Scientist: The target is a bacterial thioredoxin-like fold domain-containing protein: MKEVKVLGTGCAKCKTLVAMVEQAAMRTGTAIDLEKVEDMARIIGYGVMATPALVIEGRVVHSGSLPEAGAIDRLLQES

The starting nanobody, numbered sequentially along its chain, is: QLQLVESGGGLVQPGGSLRLSCEASGFILSSGSSGWYRQAPGKQRELVAFITSDGSTDYADSVKGRFTISRDNAKNTVYLQMNSLRPEDTAIYYCATLRRLSPGSLSLYFYWGKGTPVTVSS

Co-folded model of the target and the binder:
């Protein structure tokens, strides 16, 4: 099971990123612990410059835009 | 009790059609993502098709244009219409759903059906 966090305050891109992560989990057959982090103090604690941001296993792997769908698949299948 | 029950598998000739059904009980399918996966003898389980809670679909390249996934929310059932079947489609087909363990849980887990065998042979 992969721990995944989507950081953002409920914007359209944030919702899109959540959907992209769920679809990637379906494509790869990977169980995930998906959390939407909307609390600004927690978001700031990750040190990201912009939202939406994607955190996998405690590491910020993408921020400020939507990643490619294939990139999420590879990140779920790593380590 | 939470259950996924597949049906509709069987023996069919090449070029034929089957419709697989997966009925959920104990939870609502449209609250999460559902899909069909298959495993042939000696091979790894692979994605066939999935449908998201908002109705978006995707397919493995090997089945595009031949298979169609759909969901009937009133019957709490997801379907796989399989047309133009080929011998290489022979496998055990599994229904699965990616959903939360409970309403307050952050975790999304795959719940798997027991599988329904499909054999495409003359």
């Amino acid at each position: 099971m992969k721990e995944v966090k989507v950081l953002g305050t409920g914007c359209a891109k944030c919702k899109t990123l959540v959907a992209m992560v769920e679809q990637a989990a379906m494509r790869t057959g990977t169980a995930i612990d998906l959390e939407k982090v909307e609390d600004m103090a927690r978001i700031i604690g990750y040190g990201v410059m912009a939202t939406p941001a994607l955190v996998i296993e405690g590491r910020v792997v993408h921020s400020g835009s939507l990643p490619e769908a294939g990139a999420i698949d590879r990140l779920l299948q790593e380590s | 009790q939470l259950q996924l029950v597949e049906s509709g598998g069987g023996l069919v000739q090449p070029g034929g059609s089957l419709r697989l059904s997966c009925e959920a009980s104990g939870f609502i399918l449209s609250s999460g993502s559902s899909g069909w996966y298959r495993q042939a003898p000696g091979k790894q389980r692979e994605l066939v098709a999935f449908i998201t809670s908002d109705g978006s679909t995707d397919y493995a390249d090997s089945v595009k244009g031949r298979f169609t996934i759909s969901r009937d929310n009133a019957k709490n059932t997801v379907y796989l219409q399989m047309n133009s079947l080929r011998p290489e489609d022979t496998a055990i087909y599994y229904c699965a759903t990616l959903r939360r363990l409970s309403p307050g849980s952050l975790s999304l887990y795959f719940y798997w059906g027991k599988g329904t065998p499909v054999t495409v042979s003359s």

Colleague: All structures and binding outcomes here are computed predictions, with no measurements behind them.

Scientist: The first trial is Y109G, in the binder's CDR3. What does removing the ring do?

Colleague: The parent, our best design so far, has no reliable placement on the target, so Tyr109's contacts are unknown. Predicted affinity is about the same, and the parent stays. The variant cannot be placed confidently either.

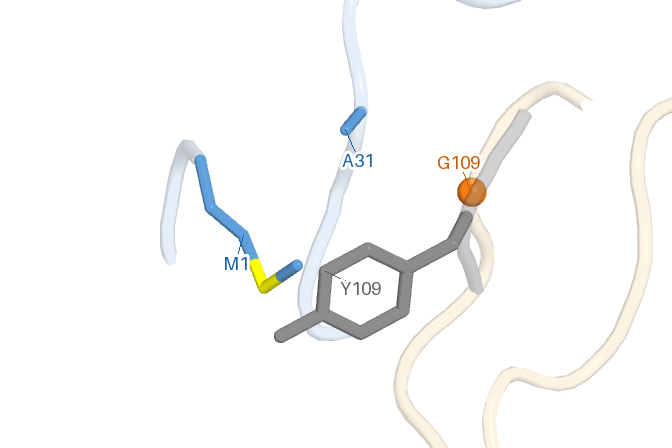
Y109G near target Met1 and Ala31, with the old side chain gray, the new one orange and target residues blue. Dashes in these pictures mark polar contacts in a single prediction; the text counts only contacts that most of the models share.

Scientist: What about F110Y, adding a hydroxyl to the next CDR3 residue?

Colleague: Phe110's partners are equally uncertain. The edit is expected to reduce affinity, so phenylalanine stays. There is no dependable structure to explain why.

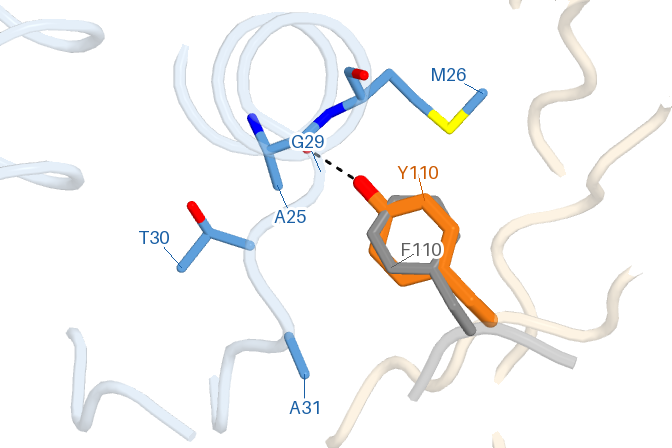
F110Y beside target Ala25, Met26, Gly29, Thr30 and Ala31.

Scientist: Suppose S33F and G35L in CDR1 accompany F110V in CDR3?

Colleague: Again, the original residues have no trustworthy contacts. The combination is predicted to bind worse and is dropped. Its placement is also unresolved, and no single edit can take the blame.

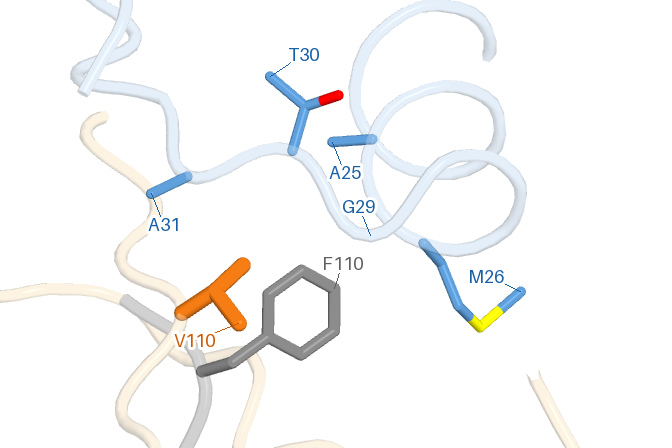
F110V with target Ala25, Met26 and Gly29 to Ala31.

Scientist: How does F50S, in CDR2, fare?

Colleague: Phe50 has no contacts we can assign. The modelled interface improves, and this variant becomes the parent. The nanobody now adopts a well-defined position, with its Ser50 against Met26 on a target helix. The bulky ring may have kept that helix from settling against the binder.

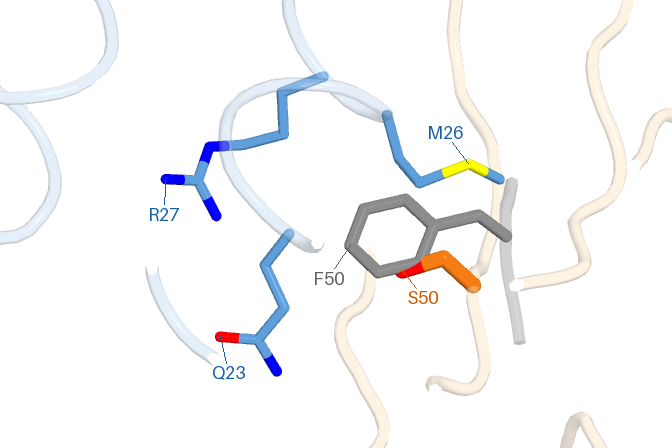
F50S facing target Gln23, Met26 and Arg27.

Scientist: And F110M on that parent?

Colleague: Binder Phe110 rests against target Met26 and the adjoining loop residues Gly29, Thr30 and Ala31. Predicted affinity is far lower with methionine, so the edit is discarded. The complex loses its defined arrangement. In this parent, at least, a flexible chain seems a poor substitute for a broad, rigid ring.

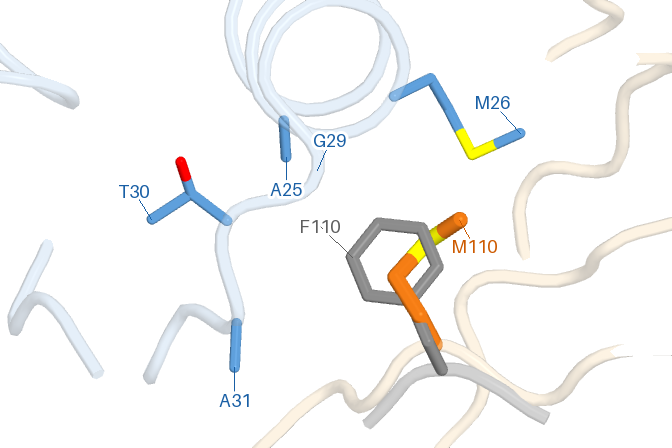
F110M near target Ala25, Met26 and Gly29 to Ala31.

Scientist: What happens with L106P, also in CDR3?

Colleague: Binder Leu106 touches Glu35 on a target strand and forms a backbone-to-backbone hydrogen bond with neighbouring Leu34. Predicted affinity hardly changes, and the parent stands. Proline gives up the Glu35 contact but keeps the bond, suggesting that the leucine side chain contributes little.

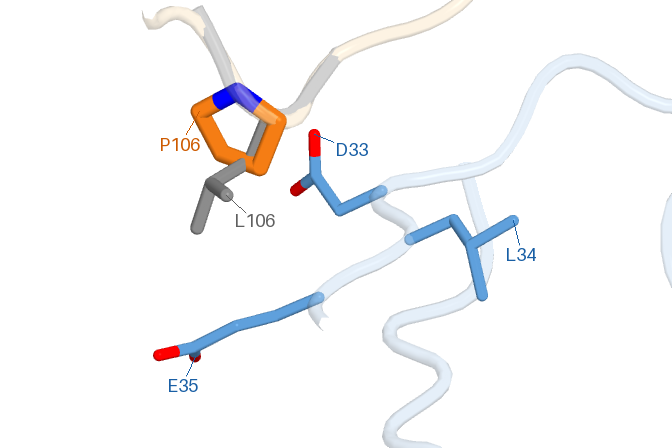
L106P alongside target Asp33, Leu34 and Glu35.

Scientist: L108I, in the same loop, moves a side-chain branch. Does that matter?

Colleague: Binder Leu108 lies against target Ile32 and Leu34, its backbone hydrogen-bonded to that of Ile32. The variant is predicted to bind much worse and is set aside. It has no reliable placement. Branching next to the backbone may spoil a fit that depends on leucine's exact shape.

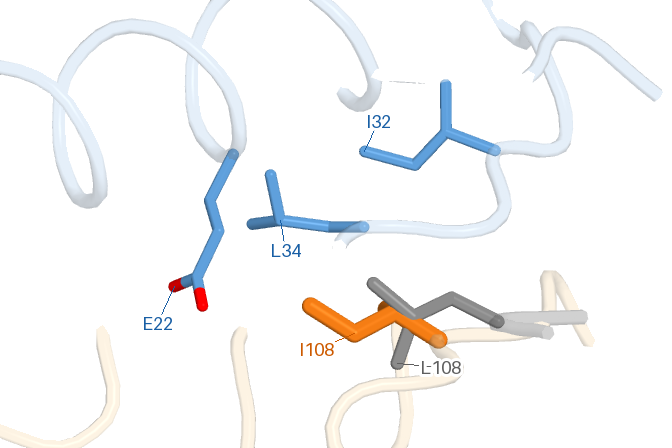
L108I among target Glu22, Ile32 and Leu34.

Scientist: And an aromatic ring there, L108F?

Colleague: This replaces the same leucine against target Ile32 and Leu34. The modelled interface deteriorates sharply, so Leu108 stays. Once more, no convincing complex emerges. With both replacements faring poorly, being hydrophobic is apparently not enough here.

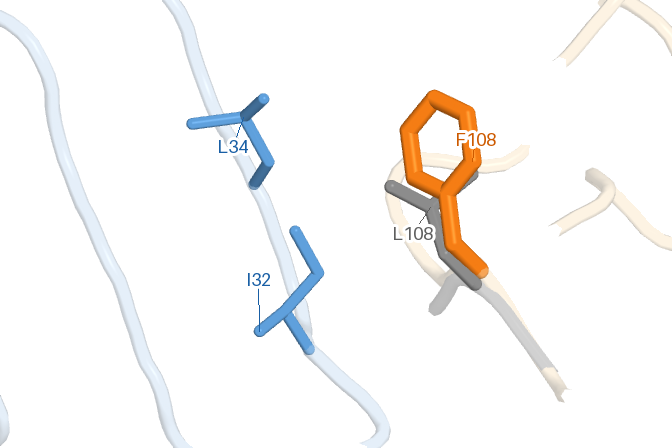
L108F next to target Ile32 and Leu34.

Scientist: What does L106T do?

Colleague: Binder Leu106 still has its backbone bond to target Leu34 and its contact with Glu35. Threonine is expected to enhance affinity and is carried forward. It keeps both interactions, nestles against Leu34 and adds a hydrogen bond to target Asp33, although binder Arg100 loses its bond to the Leu34 backbone. A small hydroxyl-bearing residue probably suits this acidic stretch better than leucine or proline.

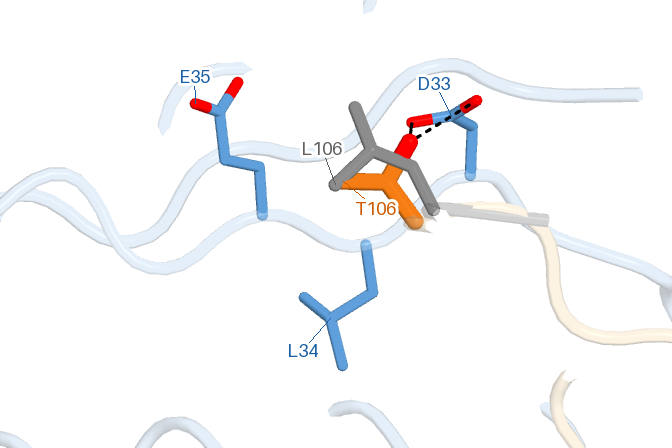
L106T beside target Asp33, Leu34 and Glu35.

Scientist: Back in CDR1, how about S33H?

Colleague: Binder Ser33 hydrogen-bonds to target Glu22 and touches Met26. Predicted affinity is lower, so serine remains. Histidine keeps those interactions and leans on Glu22, while binder Phe110 gains target Ala25. However, the salt bridge from binder Asp58 to target Arg27 disappears, as do the contacts of binder Ser50 and Thr106 with the target's Met26 and Leu34, respectively, apart from the backbone bond. The ring may shift the whole interface.

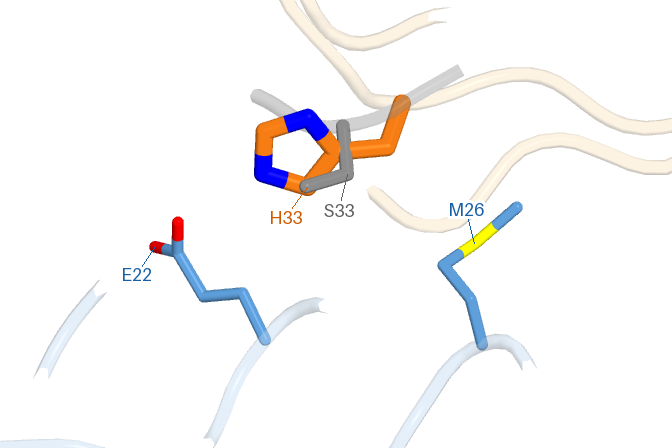
S33H facing target Glu22 and Met26.

Scientist: What if S50L puts a hydrophobic residue in CDR2?

Colleague: Binder Ser50 sits against target Met26. Leucine is predicted to bind worse and is not kept. It reaches both Gln23 and Met26 on the target, but the binder's framework Leu47 loses touch with Met26. The added bulk plausibly comes at a neighbour's expense.

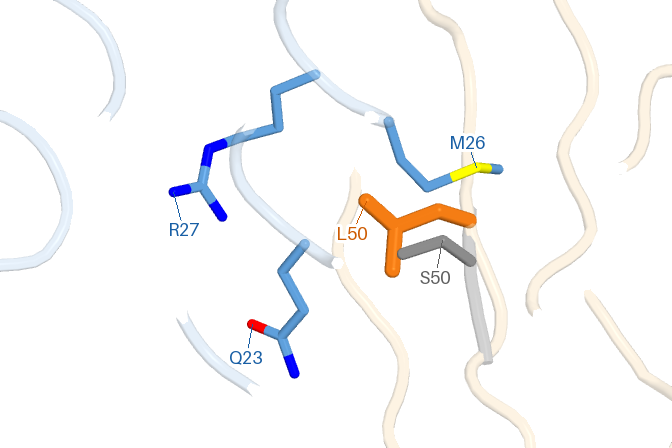
L50 replacing serine in S50L, near target Gln23, Met26 and Arg27.

Scientist: Take D54N in CDR2 with S107A and F110M in CDR3. What follows?

Colleague: Binder Asp54 only grazes target Ala19, Ser107 touches target Met1 and hydrogen-bonds to Asp33, and Phe110 covers target Met26 and Gly29 to Ala31. Predicted affinity is essentially unchanged, and the parent stays. Asn54 remains marginal, Ala107 keeps only target Met1, and Met110 retains target Met26 and Thr30. The contacts don't explain why methionine is tolerated now; both the parent and the accompanying edits differ from before.

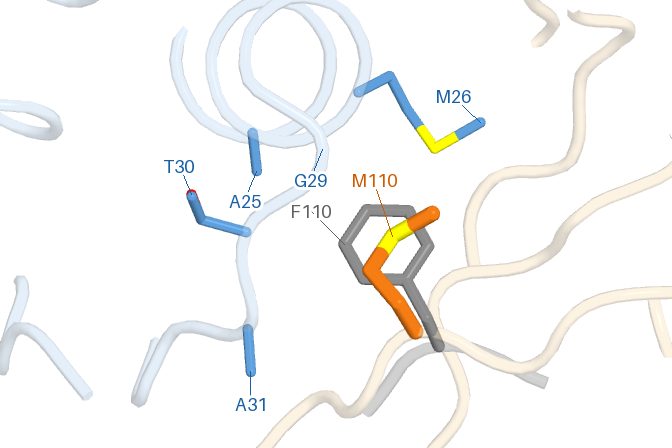
F110M with target Ala25, Met26, Gly29, Thr30 and Ala31.

Scientist: And S107P alone?

Colleague: That removes the binder serine touching target Met1 and bonding to Asp33. Predicted affinity is higher, so proline joins the parent. It rests against both target residues without the hydrogen bond, and binder Arg100 regains its bond to the target's Leu34 backbone. Proline restricts backbone motion and may hold CDR3 in a shape that matches the strand.

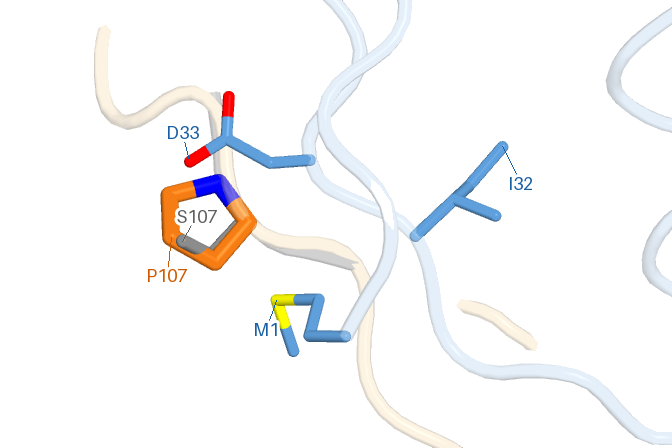
S107P beside target Met1, Ile32 and Asp33.

Scientist: What comes of L29F and S33R in CDR1, plus T52L in CDR2?

Colleague: Binder Leu29 makes no lasting contact, Ser33 bonds to target Glu22 and touches Met26, and Thr52 meets target Gln23. The trio is predicted to bind better and is carried forward. Arg33 lies against target Glu22 and Met26, forming a salt bridge with the glutamate. Leu52 spans target Ala19, Glu22 and Gln23, and binder Ser50 gains a hydrogen bond to Gln23. Phe29 finds no steady partner. Charge pairing and broader helix coverage could both help, but this trial cannot separate them.

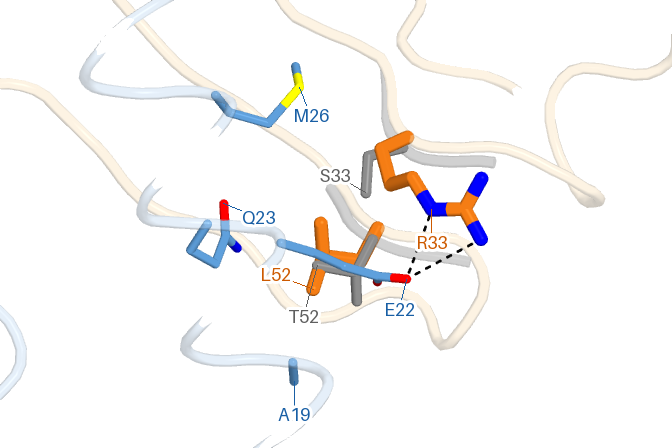
T52L and S33R facing target Ala19, Glu22, Gln23 and Met26.

Scientist: How do R100K, P107S and Y109N fare together in CDR3?

Colleague: Binder Arg100 bonds to the target's Leu34 backbone, Pro107 touches target Met1 and Asp33, and Tyr109 also meets Met1. The modelled interface deteriorates, so none is kept. Lys100 has no stable contact and Asn109 merely brushes target Met1 and Ala31, while Ser107 keeps Met1 and recovers its Asp33 bond. Undoing the proline probably contributes, given its earlier result, but each edit's share is unknown.

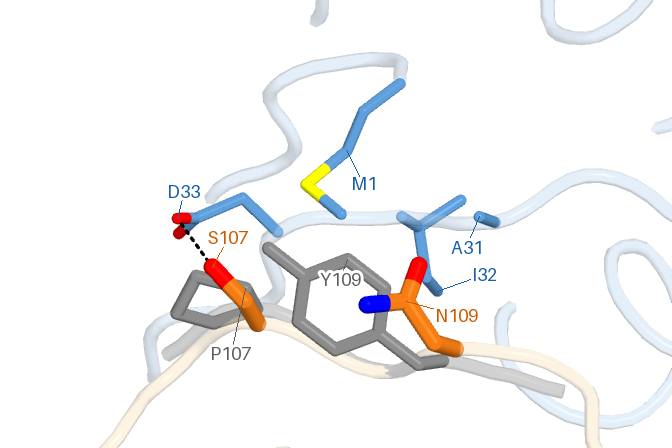
P107S and Y109N near target Met1, Ala31, Ile32 and Asp33.

Scientist: What about L98T, early in CDR3?

Colleague: Binder Leu98 presses against target Met26. The edit is expected to reduce affinity greatly, so leucine stays. The variant can no longer be positioned reliably. Shorter, more polar threonine probably leaves a gap in the hydrophobic enclosure around that methionine.

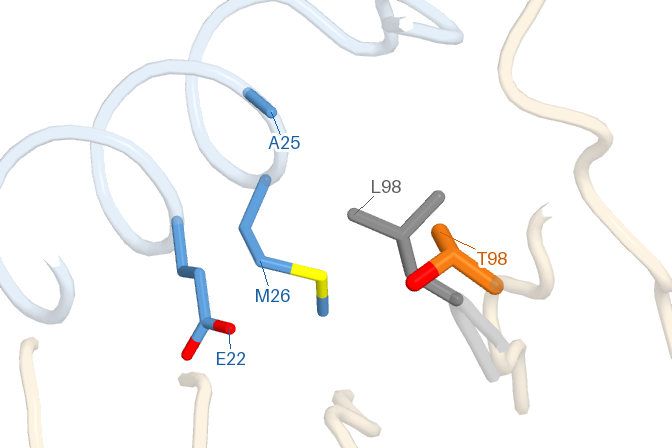
L98T laid onto the parent's pose, with target Glu22, Ala25 and Met26.

Scientist: And R33I, in CDR1?

Colleague: Binder Arg33 contacts target Met26 and pairs its charge with Glu22. Predicted affinity is lower with isoleucine, and arginine is retained. Isoleucine touches both residues but cannot form the salt bridge, which suggests that the charge matters.

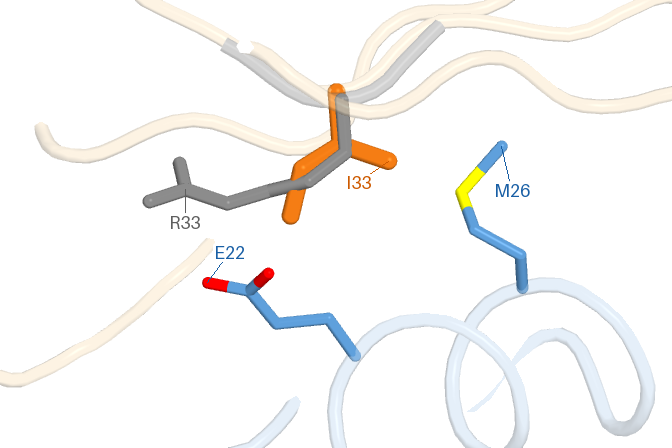
R33I next to target Glu22 and Met26.

Scientist: What does S50I do in CDR2?

Colleague: Binder Ser50 now hydrogen-bonds to target Gln23 as well as touching Met26. The variant is predicted to bind worse, so serine stays. Isoleucine keeps only Met26. Binder Phe110 gains target Ala25, but binder Leu47 loses target Met26 and Leu52 loses target Glu22. As with phenylalanine and leucine, crowding is a likely cause.

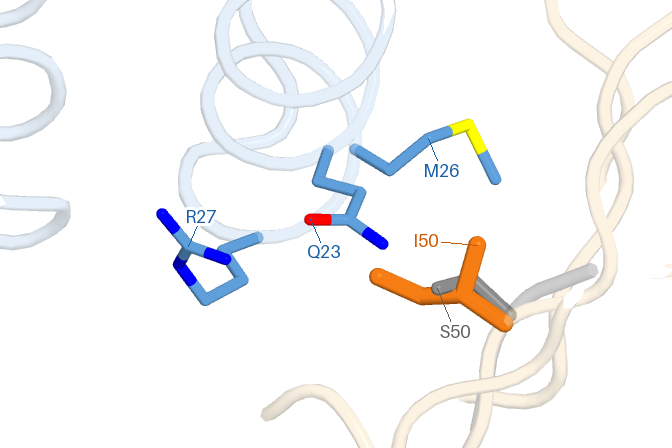
S50I beside target Gln23, Met26 and Arg27.

Scientist: Which design comes out best overall?

Colleague: The one carrying L29F, S33R, F50S, T52L, L106T and S107P. It is predicted to bind far better than the start, with a confidently modelled interface. Its sequence is: QLQLVESGGGLVQPGGSLRLSCEASGFIFSSGRSGWYRQAPGKQRELVASILSDGSTDYADSVKGRFTISRDNAKNTVYLQMNSLRPEDTAIYYCATLRRLSPGSTPLYFYWGKGTPVTVSS

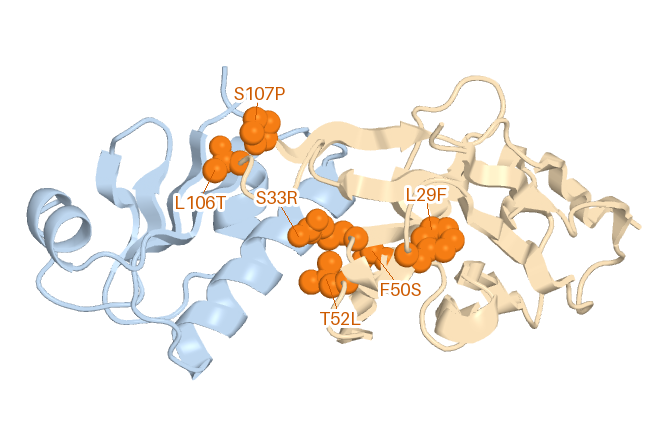
The whole final complex, with the target pale blue, the binder pale orange and side chains that differ from the start as orange spheres.

Scientist: So what does this target want from a binder?

Colleague: On the helix, the predictions favor surrounding target Met26 with hydrophobic binder side chains: Leu98, Phe110 and framework Leu47 and Tyr37, the last also bonding to its backbone. They favor small, polar serine at binder position 50, and complementary charges, with Arg33 facing target Glu22 and Asp58 facing target Arg27. Binder Leu52 extends the coverage, though no trial isolates it or changes Tyr37, Leu47 or Asp58.

Along the strand, they favor backbone pairing with target Ile32 and Leu34, supported in CDR3 by leucine at 108, hydroxyl-bearing threonine at 106 and rigid proline at 107. They argue against bulk at binder position 50, histidine or isoleucine at 33, a shorter polar residue at 98 and a reshaped side chain at 108. Replacing Phe110 is risky, as no variant that does so raises predicted affinity.